# Variants of an antibody Fv against prephenate dehydrogenase

The target, prephenate dehydrogenase from Gammaproteobacteria: MSENLINQRIEDALKAIVPFALQADEILEGLSQENKAKFKAIFPEDSLFKASGNRFLPYMEEIDIDFKALPEPQDPAYETLLTSLVKKMEAVQLILQAFHQLRDYDDEEENPNRPLNS

The starting Fv, with heavy (HC) and light (LC) chains each numbered sequentially: VH: QVQLQQSGPRLVRPSQTLSLTCAISGDSVSSRSAKWSWIRQSPSRGLEWLGRTYYYSSWNNDYAVSVKSRITVNPDTSRNQFTLQLNSVTPEDTALYYCARRRVGPTEPGYYFDYWGQGTLVTVSS VL: QSALTQPASVSGSPGQSITISCTGTSSDILGLLNVSWYQQHPDKAPKVLLYEVSKRPSGVSSRFSGSKSGNTASLTISGLQAEDQADYHCSSAASVTTWVFGGGTKLTVL

All structures and outcomes came from comparing computationally predicted interfaces, and none was measured.

## Round 1

The replacements were HC Tyr56 to Arg and HC Tyr111 to Asn. Tyr56 lay against target Ile27 and hydrogen-bonded to target Arg103, while Tyr111 rested on target Leu22 and bonded to its backbone.

With these changes, the binder was predicted to grip the target worse than its parent, the starting design. No reliable pose emerged, though losing both aromatic rings plausibly cost packing surface.

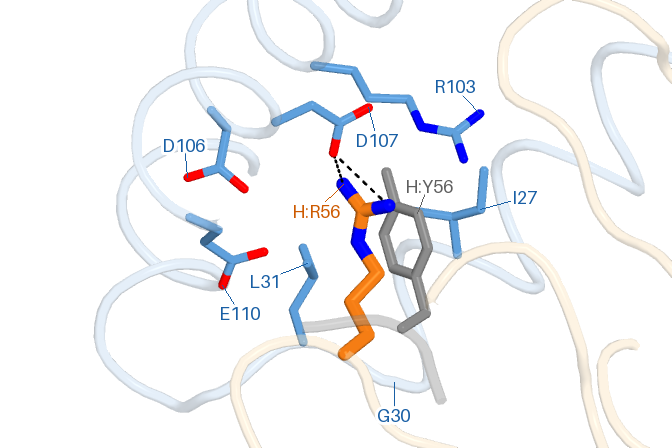
HC Tyr56 to Arg, with the old side chain gray, the new one orange, and target residues including Ile27, Arg103 and Asp107 blue. Each close-up shows one of several predicted models, with close polar atoms joined by dashes; the discussion ignores those that don't recur across predictions.

## Round 2

HC Ser57 to Lys was paired with HC Arg102 to Lys. The serine hydrogen-bonded to target Asn35, and the arginine formed a salt bridge with target Glu26.

With this pair, the design likely ranked below the parent as a binder. Its placement was uncertain. Lysine keeps arginine's charge but may not reproduce its geometry against a carboxylate, and it may also have been too long for position 57.

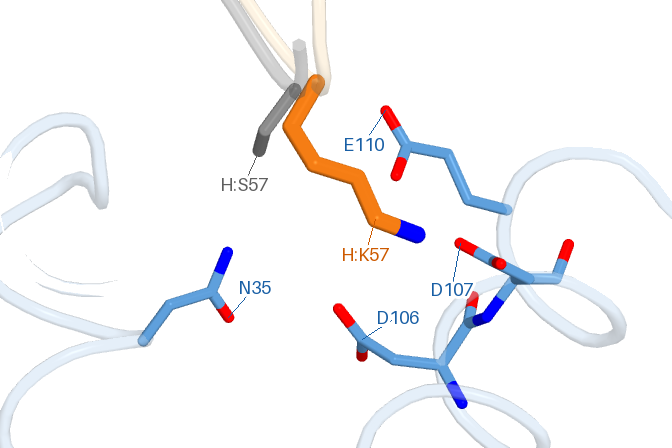
HC Ser57 to Lys, overlaid on the parent's pose near target Asn35, Asp107 and Glu110.

## Round 3

Both replacements fell in CDR-H3: HC Pro109 to Val and HC Tyr111 to Asn. The proline sat against target Pro19, Phe20 and Gln23, and the tyrosine against target Leu22.

They yielded a binder expected to grip far less firmly than the parent. Without a trustworthy pose, one could only suspect that removing the rigid proline and the aromatic ring together loosened the loop's fit to the target helix.

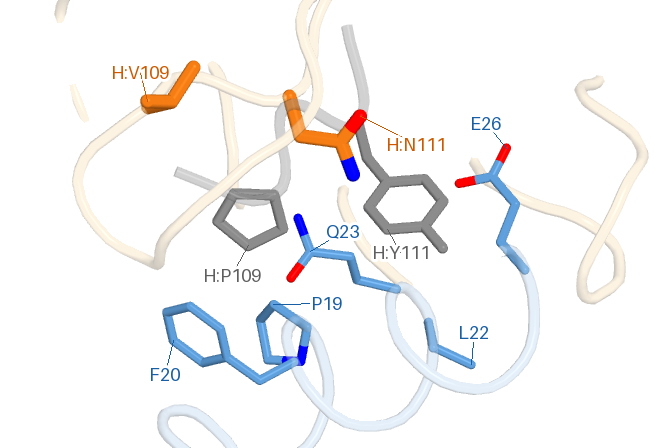
HC Pro109 to Val and Tyr111 to Asn, overlaid on the parent's pose beside target Pro19, Phe20, Leu22 and Gln23.

## Round 4

HC Tyr56 to Arg was tried with HC Glu108 to Ser. The tyrosine touched target Ile27 and Arg103, whereas the glutamate only grazed target Phe20 and Gln23.

With these replacements, the modelled grip was worse, and the new contacts could not be assigned. Arginine may have fitted poorly between a hydrophobic side chain and another positive charge, although the serine could also have contributed.

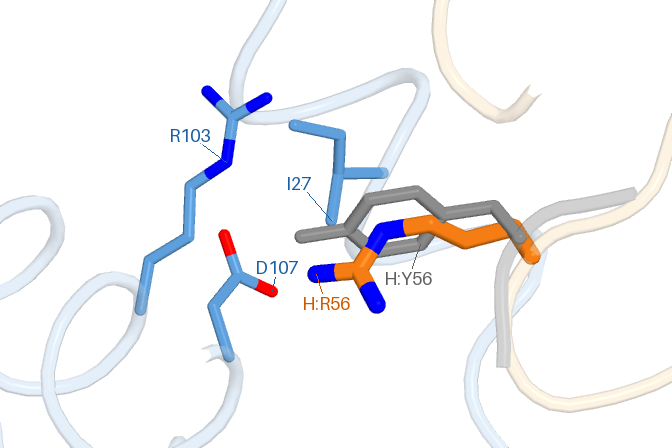
HC Tyr56 to Arg, overlaid on the parent's pose near target Ile27, Arg103 and Asp107.

## Round 5

Next came HC Arg102 to Gln and LC Ile29 to Leu. The arginine paired with target Glu26, and the CDR-L1 isoleucine nestled among target Val18, Met60 and Asp64.

With both in place, the binder was predicted to rank below the parent. No dependable pose was found, but neutral glutamine cannot form a salt bridge, which seemed a likelier cost than leucine's different branching.

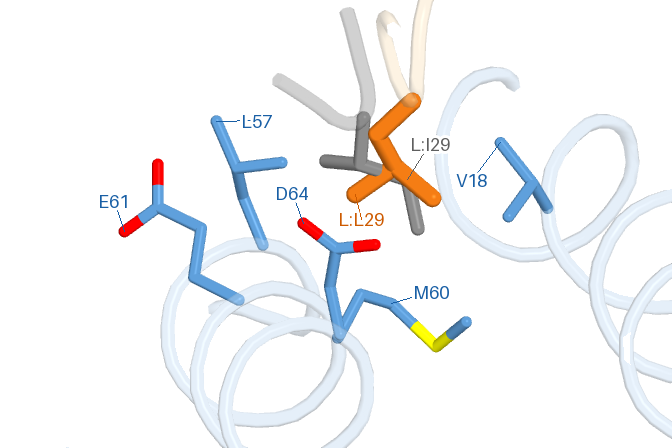
LC Ile29 to Leu among target Val18, Met60 and Asp64.

## Round 6

CDR-L1 received LC Gly31 to Tyr and LC Leu33 to Tyr. The glycine had no consistent target contact, and the leucine lay on target Lys15 and Val18.

The pair yielded a binder predicted to grip far more firmly, and it became the parent. Tyr33 kept the leucine's contacts and reached target Leu14, while Tyr31 found no steady partner. Nearby, LC Ser27 switched its hydrogen bonding from target Lys68 to Glu61, and LC Leu30 left target Leu22. LC Asp28 gained a salt bridge to target Lys68, though close to the like charge of target Asp64. Broader coverage of the helix and a resettled loop may both have helped, but neither tyrosine was tested alone.

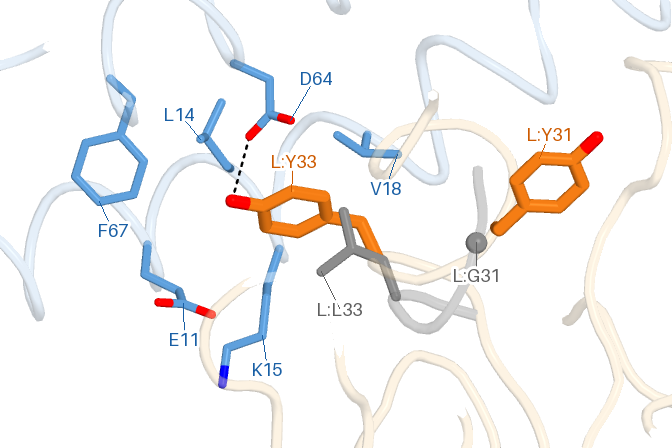
LC Gly31 to Tyr and Leu33 to Tyr, with target Leu14, Lys15 and Val18.

## Round 7

HC Gly105 to Asp accompanied LC Tyr33 to Leu. The glycine's backbone hydrogen-bonded to target Gln23, and the tyrosine covered target Leu14, Lys15 and Val18.

With these changes, the binder was computed to grip worse. Asp105 preserved the backbone bond, but Leu33 touched only target Val18, and the recent contacts of LC Ser27 and Asp28 disappeared. This suggested that the larger ring mattered, without excluding a cost from the aspartate.

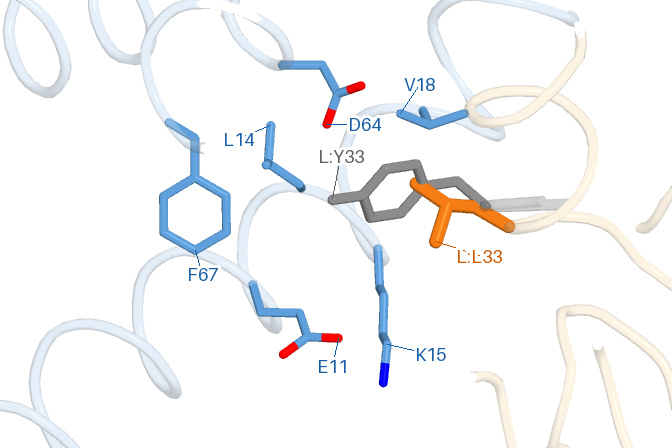
LC Tyr33 to Leu beside target Leu14, Lys15 and Val18.

## Round 8

This round combined HC Arg32 to Trp with HC Tyr55 to Phe. The arginine formed a salt bridge with target Asp107, while the tyrosine made no lasting contact.

With them, the design likely ranked alongside the parent as a binder, and the parent was retained. Trp32 met target Asn111 and Asn113, Phe55 met target Pro112, and HC Tyr56 settled against target Asp107. The added packing may have roughly repaid the lost salt bridge.

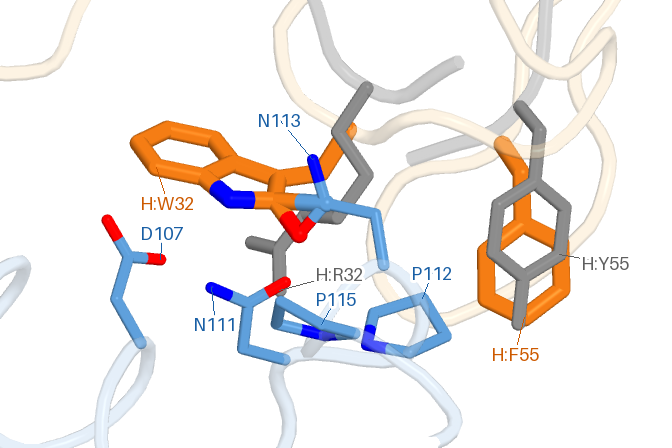
HC Arg32 to Trp and Tyr55 to Phe near target Asp107, Asn111, Pro112 and Asn113.

## Round 9

HC Arg52 to Tyr and HC Arg102 to Asn changed residues in CDR-H2 and CDR-H3 that both formed salt bridges with target Glu26.

The resulting binder was expected to grip far less firmly than the parent. It could not be placed with confidence, but the neutral side chains probably left that glutamate's charge poorly compensated.

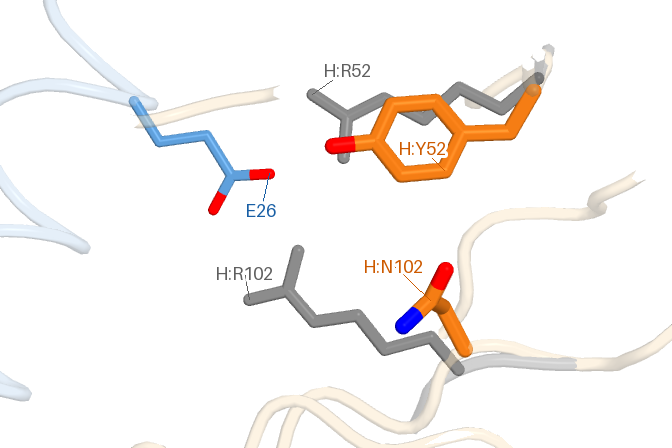
HC Arg52 to Tyr and Arg102 to Asn, overlaid on the parent's pose around target Glu26.

## Round 10

HC Arg102 to Tyr was made with LC Tyr33 to Thr. The arginine engaged target Glu26, and the light-chain tyrosine spanned target Leu14, Lys15 and Val18.

With this combination, the predicted grip was far worse, and no convincing pose remained. Removing a charge at one site and shrinking the side chain at another presumably weakened separate parts of the interface at once.

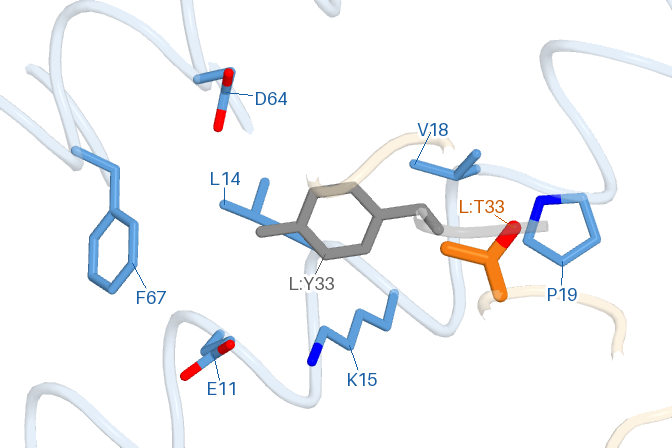
LC Tyr33 to Thr near target Leu14, Lys15 and Val18.

## Round 11

The replacements were HC Lys35 to Arg and HC Ser57 to Thr. The lysine lay against target Glu26 in a salt bridge, and in this parent the serine hydrogen-bonded to target Glu110.

With these, the design likely ranked above the parent as a binder, and both were carried forward. Arg35 kept the salt bridge, and Thr57 packed against target Asn35. HC Ser31 and Arg32 gained hydrogen bonds to target Asp106, as did HC Tyr56 to the backbone of target Asp104, while HC Tyr111 lost its bond to target Gln23. Arginine's broad charged group or threonine's extra methyl could have improved the fit.

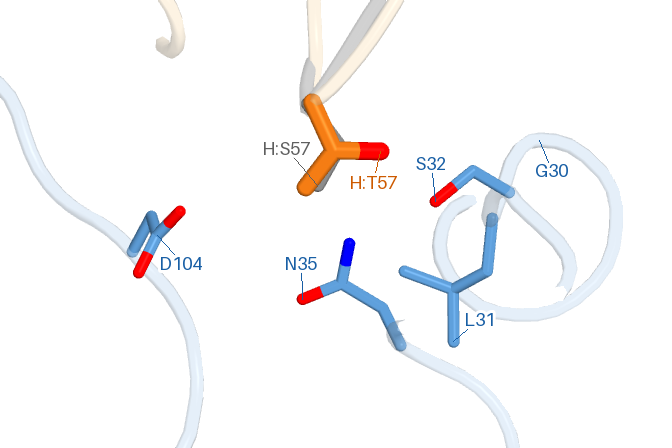
HC Ser57 to Thr near target Leu31, Asn35 and Asp104, with the earlier binder overlaid on the variant's pose.

## Round 12

HC Tyr111 to Phe came with LC Ser54 to Thr. The tyrosine lay across target Leu22 and Gln23 and bonded to the Leu22 backbone. The serine hydrogen-bonded to target Lys15.

They yielded a binder modelled to grip just as firmly, so the parent stayed. Both hydrogen bonds were lost, and Thr54 merely brushed target Lys15, but Phe111 kept the packing. The ring therefore seemed to matter more than its hydroxyl.

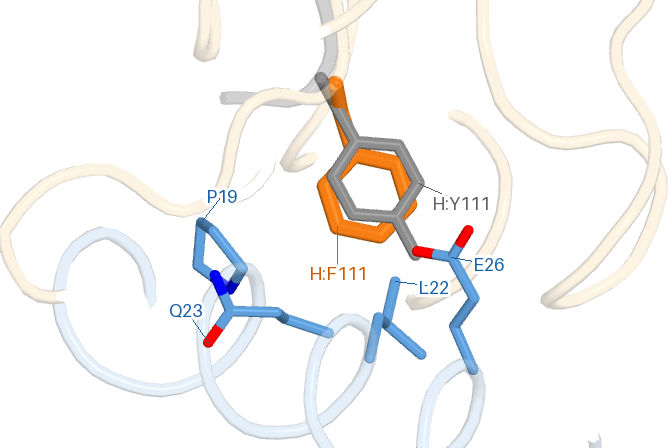
HC Tyr111 to Phe beside target Leu22 and Gln23.

## Round 13

HC Tyr56 to Arg was combined with LC Tyr31 to Leu. By now Tyr56 touched target Ile27, Leu31 and Asp104, bonding to the backbone of the last, and Tyr31 rested on target Leu22.

With this pair, the binder was predicted to grip worse. Arg56 still touched target Ile27 and formed a salt bridge with target Asp107, but the new LC leucine had no stable contact. HC Ser31, Arg32 and Asn60 also lost hydrogen bonds. The salt bridge and scattered gains elsewhere apparently did not make up for these losses and the missing rings.

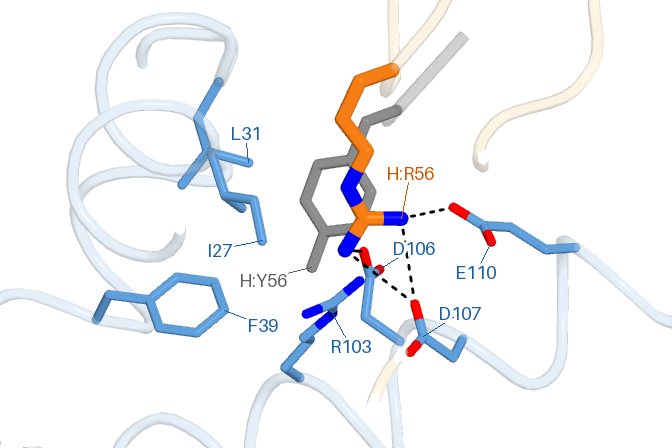
HC Tyr56 to Arg among target Ile27, Leu31, Arg103 and Asp107.

## Round 14

HC Val104 to Ile was paired with LC Asn34 to Val. The heavy-chain valine touched target Gln23, and the asparagine touched target Pro19.

With both, the binder was expected to rank above the parent, and it took the parent's place. Ile104 reached target Ile27, and Val34 contacted target Pro19 and Leu22. HC Tyr111 regained its bond to the target Gln23 backbone, although the bonds to target Asp106 were lost. A better match between nonpolar surfaces was the likely reason, with the credit impossible to divide.

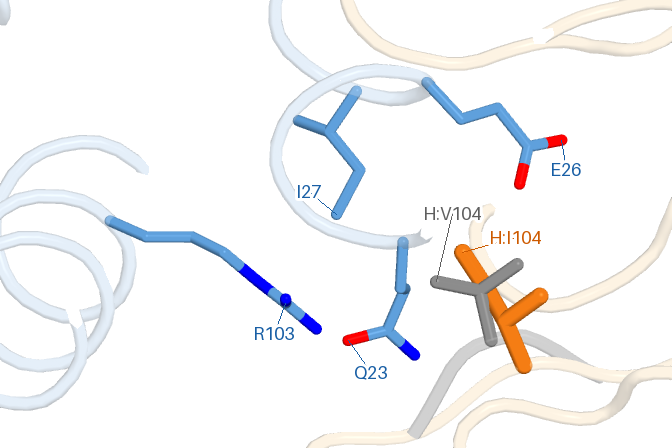
HC Val104 to Ile beside target Gln23, Glu26 and Ile27.

## Round 15

Next were HC Gly105 to Leu and LC Ile29 to Glu. The glycine bonded through its backbone to target Gln23, and the isoleucine now only skimmed target Asp64 and Lys68.

These yielded a binder computed to grip about as firmly, and neither was kept. Leu105 retained the backbone bond, though HC Ile104 lost target Ile27. Glu29 formed a salt bridge with target Lys68 but sat near target Asp64, so attraction and repulsion may have cancelled.

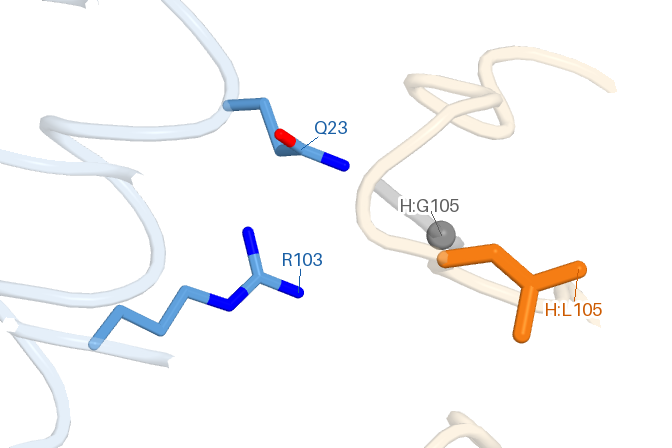
HC Gly105 to Leu near target Gln23 and Arg103.

## Round 16

HC Ser58 to Phe went with HC Arg103 to Gln. The serine scarcely reached target Gly30, and the arginine had no regular partner on the target.

With these replacements, the predicted grip was about the same, and the parent stood. Phe58 spread over target Gly30, Leu31 and Ser32, while Gln103 stayed unengaged. HC Tyr56 bonded to target Asp107, and LC Lys68 paired with target Glu11. The contacts did not explain why these additions brought no gain.

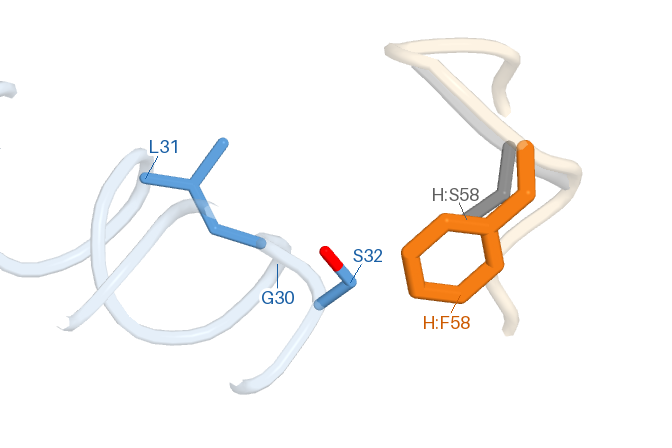
HC Ser58 to Phe beside target Gly30, Leu31 and Ser32.

## Round 17

HC Arg52 to Asn was tried with HC Pro109 to Phe. The arginine formed a salt bridge with target Glu26, and the proline fitted against target Pro19 and Phe20.

With them, the design likely ranked far below the parent as a binder. The pose shifted, and neither new residue held a contact. HC Ile104 left target Ile27, and HC Gly105 and Glu108 lost their backbone bonds to target Gln23. The missing charge, the bulky ring or both probably unseated CDR-H3.

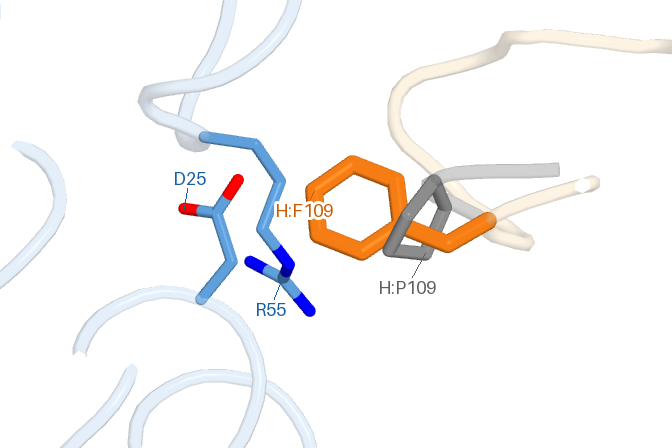
HC Pro109 to Phe with target Asp25 and Arg55, the parent overlaid on the variant's pose.

## The final design and the target's preferences

The best design was the one from round 14: VH: QVQLQQSGPRLVRPSQTLSLTCAISGDSVSSRSARWSWIRQSPSRGLEWLGRTYYYTSWNNDYAVSVKSRITVNPDTSRNQFTLQLNSVTPEDTALYYCARRRIGPTEPGYYFDYWGQGTLVTVSS VL: QSALTQPASVSGSPGQSITISCTGTSSDILYLYVVSWYQQHPDKAPKVLLYEVSKRPSGVSSRFSGSKSGNTASLTISGLQAEDQADYHCSSAASVTTWVFGGGTKLTVL

It carried HC Lys35 to Arg, Ser57 to Thr and Val104 to Ile, with LC Gly31 to Tyr, Leu33 to Tyr and Asn34 to Val. It was predicted to bind far better than the start, through a confidently modelled interface.

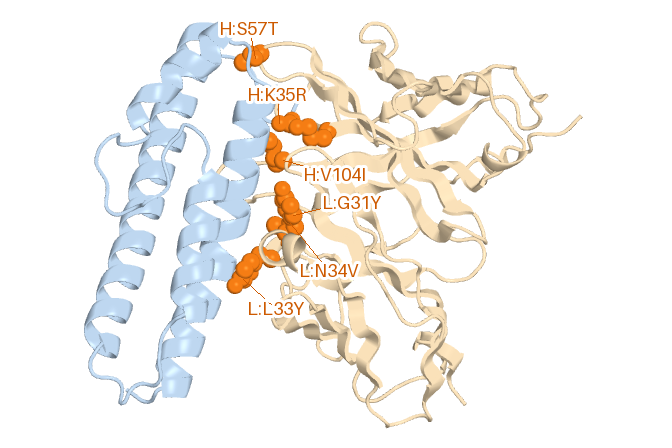
The final complex, with the target pale blue, the binder pale orange and side chains that differ from the start as orange spheres.

Because replacements came in pairs, preferences at single positions remained inferences. On this largely helical site, the predictions favored positive charge around target Glu26, supplied by arginines at HC 35, 52 and 102. They also favored close nonpolar packing: HC Pro109 on target Pro19 and Phe20, an aromatic ring at HC 111 on target Leu22, and HC Tyr56 and Ile104 on target Ile27. The CDR-H3 backbone held target Gln23. In the light chain, they favored Tyr33 across target Leu14, Lys15 and Val18, with LC Tyr31 and Val34 against target Leu22.

Extra aromatic bulk at HC 32 or 58 brought no predicted benefit. The changes to avoid, by these predictions, were replacing HC Arg52, Arg102 or Pro109, putting arginine at HC 56, and trading the rings at HC 111, LC 31 or LC 33 for smaller side chains.